Side-chain changes in a minibinder against a DUF2059 domain-containing protein

Target sequence: MNKIKLFITLIAISTIIFSQNDQINSKPNAISVYWRTLNPNEKEIFLFSYLTQVYDTHQKMIKDIGYGDITTWYYDNRAELIYGIFDEVNQKDMKEFIGWIDEYYRHDEFSGNSFDDALSFAYRFQQASGETIWEKYENLKFGKIKPKN

Starting binder sequence: GEDEEREKRLRRAIQADELQLYAEMLEFFTDDEDEELEKKLEELVKKYAGPGKTVENNLDVFANDDALEELLEFLRDIVKNVLERDAEKVAKKN

In silico complex, binder last:
Amino acid sequence: MNKIKLFITLIAISTIIFSQNDQINSKPNAISVYWRTLNPNEKEIFLFSYLTQVYDTHQKMIKDIGYGDITTWYYDNRAELIYGIFDEVNQKDMKEFIGWIDEYYRHDEFSGNSFDDALSFAYRFQQASGETIWEKYENLKFGKIKPKN
Amino acid sequence: GEDEEREKRLRRAIQADELQLYAEMLEFFTDDEDEELEKKLEELVKKYAGPGKTVENNLDVFANDDALEELLEFLRDIVKNVLERDAEKVAKKN
Repeated sequence: MNKIKLFITLIAISTIIFSQNDQINSKPNAISVYWRTLNPNEKEIFLFSYLTQVYDTHQKMIKDIGYGDITTWYYDNRAELIYGIFDEVNQKDMKEFIGWIDEYYRHDEFSGNSFDDALSFAYRFQQASGETIWEKYENLKFGKIKPKN
Repeated sequence: GEDEEREKRLRRAIQADELQLYAEMLEFFTDDEDEELEKKLEELVKKYAGPGKTVENNLDVFANDDALEELLEFLRDIVKNVLERDAEKVAKKN
């Protein structure tokens, strides 16, 4: 079994173990489905735990193996965004950030996307210009971030 | 009850994320580690679904908590070796 087949196998297992009645191998990320079952307080706990786990993992990699290729890969592909979100959430009401995650998943075209994609959307969306959600989305689409006016 | 089901779903979401991370780390596995993982997958499918069952057709066996934990424990051991190998490379350069 080559690496591509192993990769597909592990991703399929990941999808299967989180399925409820769906049994959908190529469909939504398991965390995104779980998120929708949580009440607001549970979402706060889950989000904080998720961010903390990524942070702790990266710190442990630095401590135990240093700044090698694997630690740099983990930072570039996962931890960098999470650090930014963690700082944002500590400085502001976590409920507002959760609201943006909820808004992301309310759209059918995004409902199957990974939780990391939802986090990236929420992080950027708070910084986008515009009065309405759709104005913010259109401004992000055209690269309009943080105008003073 | 409902609380127990919610806790199980959270644990499964975390386990699914862990599996996805390890899938992404496969590019750092040696050929021997790939073969070990392939053999372990075959072993677990035979153990929990029966002899003569293929991995390709029996991935749902990992919905069983015991099978999933055995797979994750095995992957954690491989990943520990991958991380130790990378640490030795960094220490040698420094």

The target site is largely helical. It includes the hydrophobic N-terminal stretch from Met1 to Phe18, a region around Ala30 to Tyr34, and a patch running from Ile65 to Arg78. The binder has 94 residues and four helices, and its starting pose on the target is uncertain. All structures and effects on binding described here are computed predictions, not laboratory measurements. Each trial alters the binder and is compared with the working design, the best so far.

Trial 1. Gln20Arg adds a charge to helix 1, and Leu59Met makes a helix 3 side chain more flexible. Neither original residue has reliable contacts. The pair is predicted to be harmful, and the pose remains uncertain.

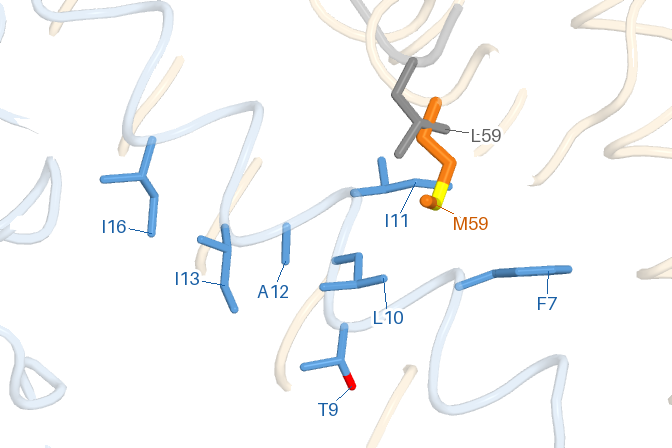
Leu59Met (old side chain gray, new orange) with target residues in blue, including Thr9, Ile13 and Ile16. In every panel, a dashed line is a polar contact in that particular model; the text goes by what most predictions agree on, which may be fewer bonds.

Trial 2. Leu19Arg and Ala23Lys replace nonpolar helix 1 residues, whose partners are unknown, with long cations. Predicted binding is reduced. No dependable pose emerges to explain why.

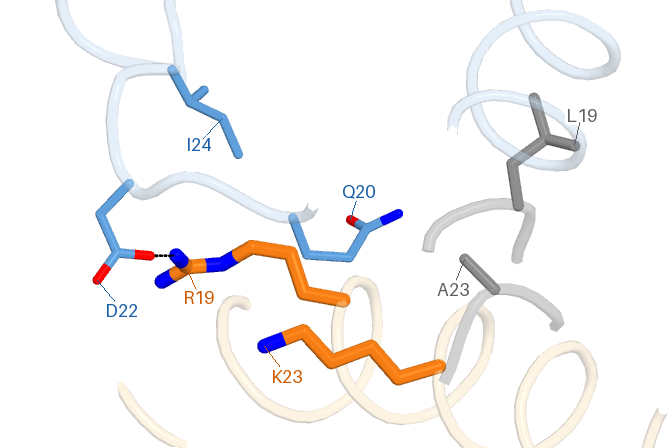
Leu19Arg and Ala23Lys, superimposed on the old side chains, with target Gln20, Asp22 and Ile24.

Trial 3. Leu21Tyr in helix 1 and Leu75Ile in helix 4 exchange leucines of undefined role for an aromatic and a β-branched residue. The modelled interface deteriorates, and its geometry stays unresolved.

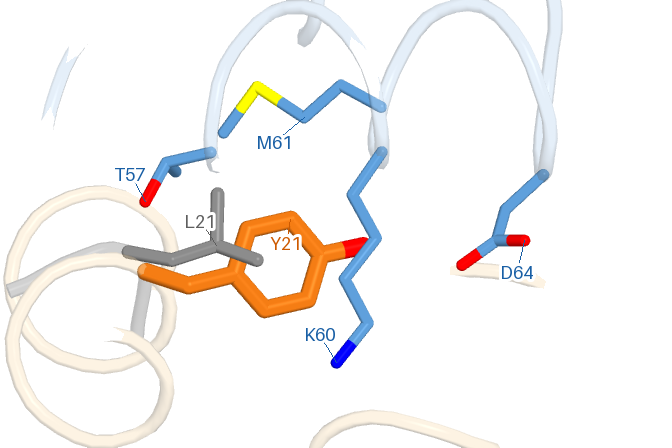
Leu21Tyr, superimposed on the old side chain, with target Thr57, Lys60, Met61 and Asp64.

Trial 4. Leu10Ile and Phe28Ile put β-branched side chains at helix 1 positions with no established contacts. Together they are predicted to be harmful. Isoleucine suits helices less well than leucine, but the uncertain pose leaves the cause open.

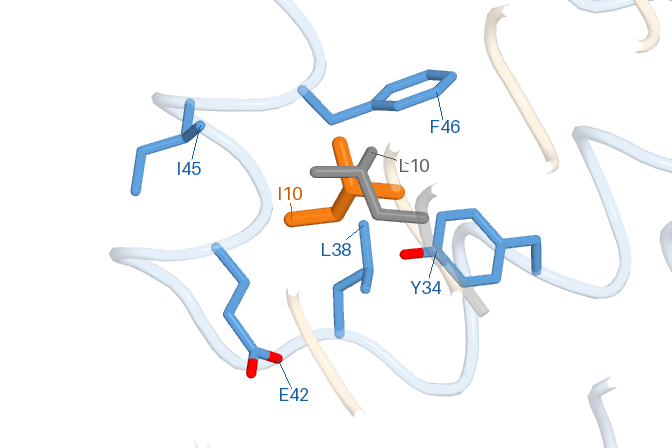
Leu10Ile with target Tyr34, Leu38, Glu42 and Phe46.

Trial 5. Arg12Phe, Leu41Arg and Ala87Thr alter polarity in helices 1, 2 and 4, where no partners can yet be assigned. Predicted binding is reduced, again without a trustworthy pose.

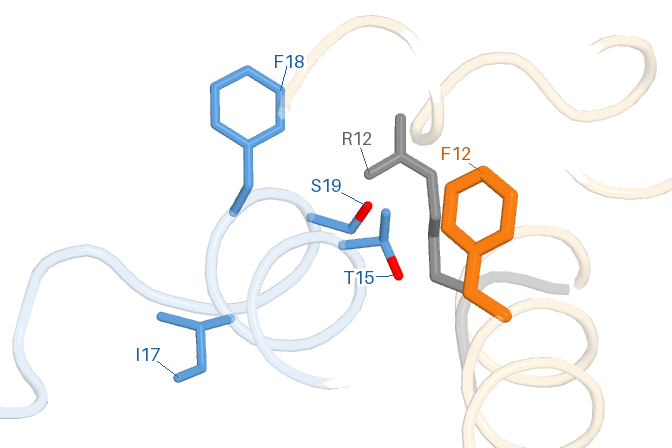
Arg12Phe with target Thr15, Ile17, Phe18 and Ser19.

Trial 6. Leu19Gln makes a helix 1 residue polar, and Glu38Asp shortens an acid in helix 2. The contacts of both originals are undefined. The modelled interface deteriorates and the pose stays doubtful. Both polar replacements of Leu19 have now fared poorly, though neither was tested alone.

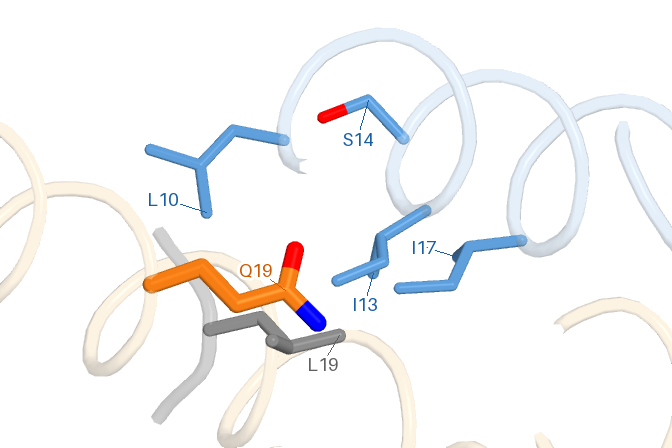
Leu19Gln with target Leu10, Ile13, Ser14 and Ile17.

Trial 7. Leu10Phe, Ala13Glu and Asp17Asn add a ring and move a negative charge along helix 1, at positions without known partners. Predicted binding is essentially unchanged. With neither version placed reliably, this says little about what these positions tolerate, and the starting sequence remains the working design.

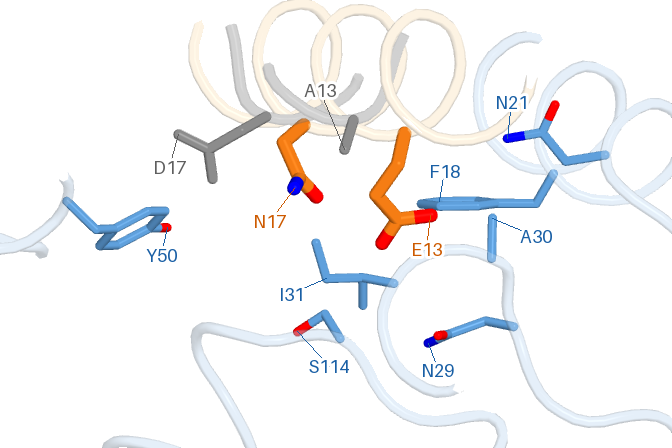
Ala13Glu and Asp17Asn with target residues including Phe18, Ala30, Ile31 and Tyr50.

Trial 8. Leu26Gln introduces an amide in helix 1, and Val82Ala trims a side chain in helix 4. Neither old residue has a defined contact. The modelled interface improves greatly, a credible pose appears, and both changes are kept. Gln26 lies against target Lys3 and Leu6, hydrogen-bonding to the main chain of Lys3 and Phe7, while its own backbone also bonds to Lys3. Ala82 only grazes target Ile70. Directional bonds that a leucine side chain cannot make may fix the binder's position, although the changes are not tested separately.

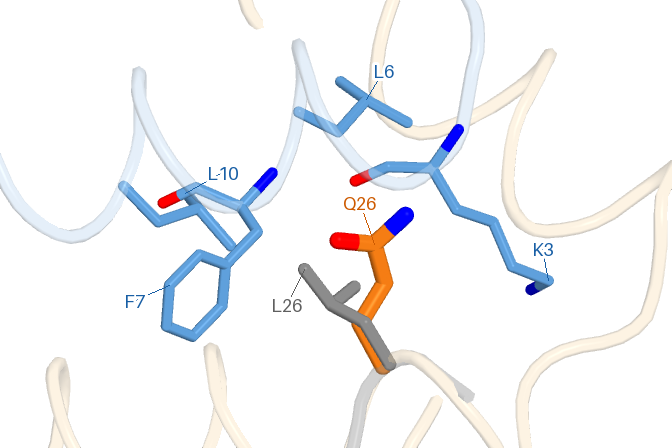
Leu26Gln with target Lys3, Leu6, Phe7 and Leu10.

Trial 9. Asp17Gln and Phe28Leu both lie in helix 1. Asp17 rests on target Ile31 and forms a salt bridge with Arg78, while Phe28 lies against target Asp69, Ile70 and Trp73. Predicted binding is sharply reduced, and the pose becomes uncertain. Losing the charge, the ring or both is a plausible cause. Removing that charge in trial 7 cost nothing evident, but there was then no stable pose to lose.

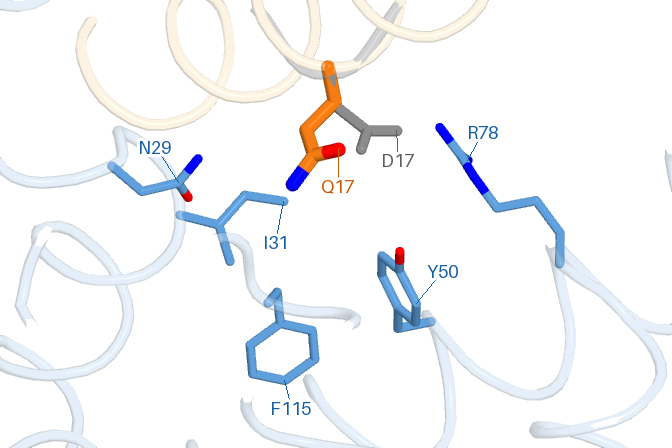
Asp17Gln, with the designs superimposed, and target residues including Ile31, Tyr50 and Arg78.

Trial 10. Glu24Val and Glu27Asp alter two helix 1 acids. Glu24 leans on target Trp73 and pairs with Arg78, whereas Glu27 merely brushes target Lys3 and Trp73. The pair is predicted to be very harmful, leaving no reliable pose. Valine lacks both the reach and the charge of Glu24, making it the likelier culprit.

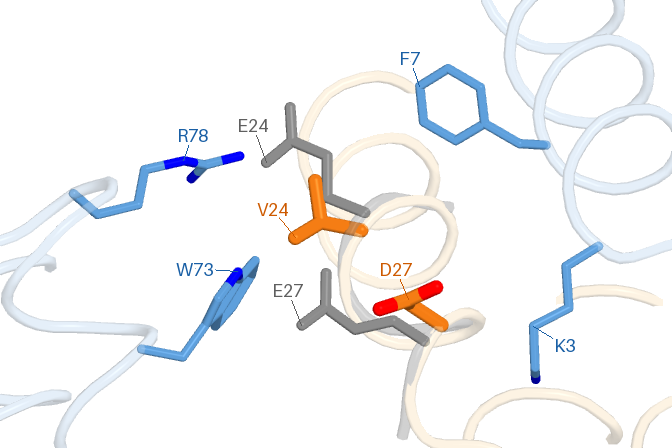
Glu24Val and Glu27Asp, with the designs superimposed, and target Lys3, Phe7, Trp73 and Arg78.

Trial 11. Leu19Phe in helix 1 is combined with Phe62Met in helix 3. Leu19 contacts target Leu10, Ile13 and Ser14, and Phe62 contacts Ile13. Predicted binding is improved, and both changes are carried forward. Phe19 keeps the leucine's partners and also reaches Ile17, while Met62 stays on Ile13. Nearby, binder Gln20 gains a hydrogen bond to target Ser14, Arg12 loses one to the Ile17 backbone, and Ala16 moves from Ile17 to Phe18. The ring probably covers this hydrophobic face more fully, in keeping with the poor showing of Arg19 and Gln19, but Met62 may share the credit.

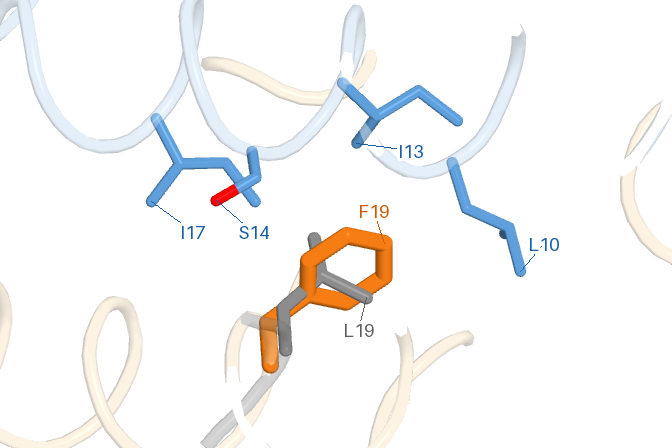
Leu19Phe with target Leu10, Ile13, Ser14 and Ile17.

Trial 12. Leu59Asp and Ala63Glu place acids in helix 3, where Leu59 sits on target Ile13 and Ala63 lightly touches Ile16. The modelled interface deteriorates severely. Neither acid holds a steady contact, the binder shifts, Phe19 leaves target Leu10 and Ser14, and binder Gln20 loses its bond to Ser14. Two neighbouring charges may be too costly beside this nonpolar surface.

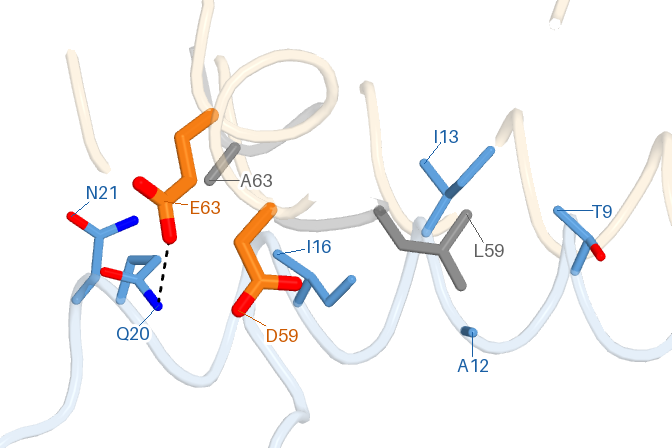
Leu59Asp and Ala63Glu with target residues including Thr9, Ile13, Ile16 and Gln20.

Trial 13. Arg12Gln and Glu27Pro in helix 1 accompany Leu59Asp in helix 3. Arg12 skims target Ile17, Gln20 and Ala30, Glu27 skims Lys3 and Trp73, and Leu59 rests on Ile13. The set is predicted to be helpful and enters the working design. Pro27 settles against target Phe7, Asp59 lies on Ile16, and Gln12 just touches Ala30, although the Gln26 backbone loses its bond to Lys3. Proline against an aromatic ring is a favorable pairing that could explain the gain, but its effect is not isolated. Asp59 is evidently tolerated here, suggesting that the setback in trial 12 involved Glu63 or the combined charges.

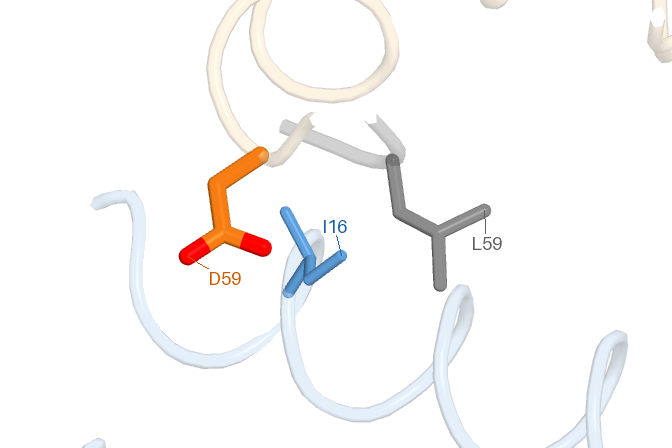
Leu59Asp, superimposed on the old side chain, with target Ile16.

Trial 14. Leu21Met in helix 1 is paired with Asp86Val in helix 4. Leu21 nestles against target Trp73, Tyr74 and Arg78. Asp86 contacts target Ile65 and Gly68 and hydrogen-bonds to the backbone of Asp69 and Ile70, despite the nearby negative charge of Asp69. Predicted binding is greatly reduced. The binder relocates, bringing Met21 to target Tyr137, Leu140 and Lys141, and Val86 to Trp100 and Glu103. Valine cannot make the aspartate's side-chain hydrogen bonds, which may outweigh any relief of repulsion, and methionine may fit the aromatic patch less well.

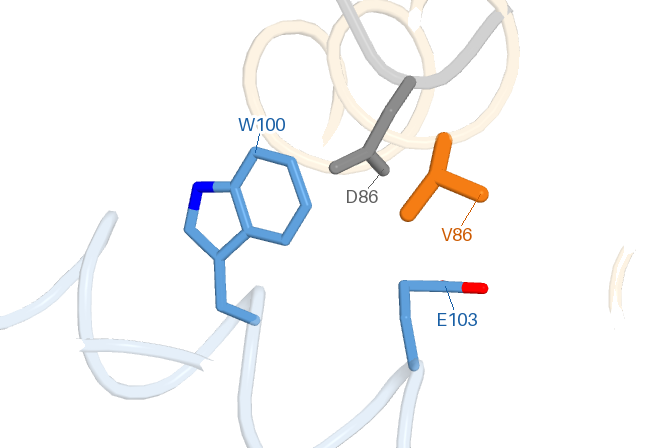
Asp86Val, superimposed on the old side chain, with target Trp100 and Glu103.

Trial 15. Ala13Lys lies in helix 1 and Glu38Val in helix 2. Ala13 fits against target Ala30 and Ile31, while Glu38 touches target Met1 and Leu6 and hydrogen-bonds to the Met1 backbone. These changes are predicted to be very harmful, and no dependable pose remains. Lysine may crowd a close contact, and valine forfeits the hydrogen bond. Glu13 passed in trial 7, but before any defined fit existed.

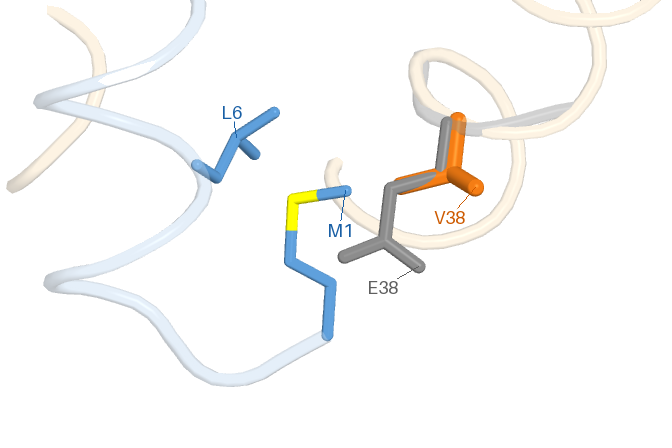
Glu38Val, with the designs superimposed, and target Met1 and Leu6.

The best design is that of trial 13, carrying Arg12Gln, Leu19Phe, Leu26Gln, Glu27Pro, Leu59Asp, Phe62Met and Val82Ala. Its interface is modelled with confidence, and its predicted binding is far better than that of the starting binder.

Final binder sequence: GEDEEREKRLRQAIQADEFQLYAEMQPFFTDDEDEELEKKLEELVKKYAGPGKTVENNDDVMANDDALEELLEFLRDIVKNALERDAEKVAKKN

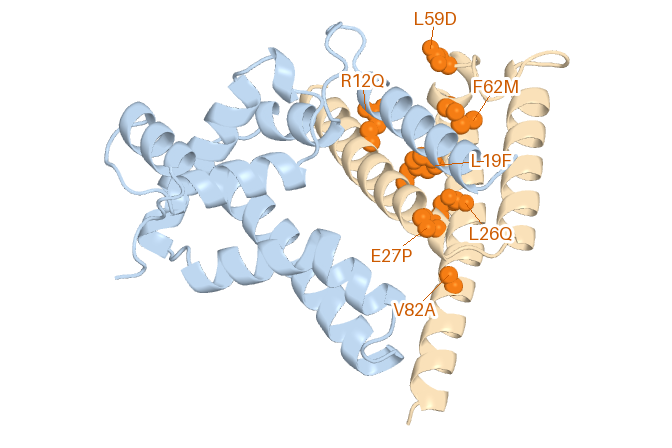
The final complex, with the target pale blue, the binder pale orange and side chains that differ from the start as orange spheres.

The predictions favor a binder whose first helix carries most of the interface, though each preference is inferred from combined changes. The target's hydrophobic N-terminal helix suits a large nonpolar residue at binder position 19, glutamine at 26 and proline at 27, supported by Met62. The region around target Ile70, Trp73 and Arg78 suits hydrophobic Leu21 and aromatic Phe28, together with the acids Asp17 and Glu24. Toward the edges, the models favor a small residue at 13 and acids at 38 and 86 that can hydrogen-bond to the target backbone. They disfavor polar residues at 19, paired acids at 59 and 63, and replacing these polar anchors with valine.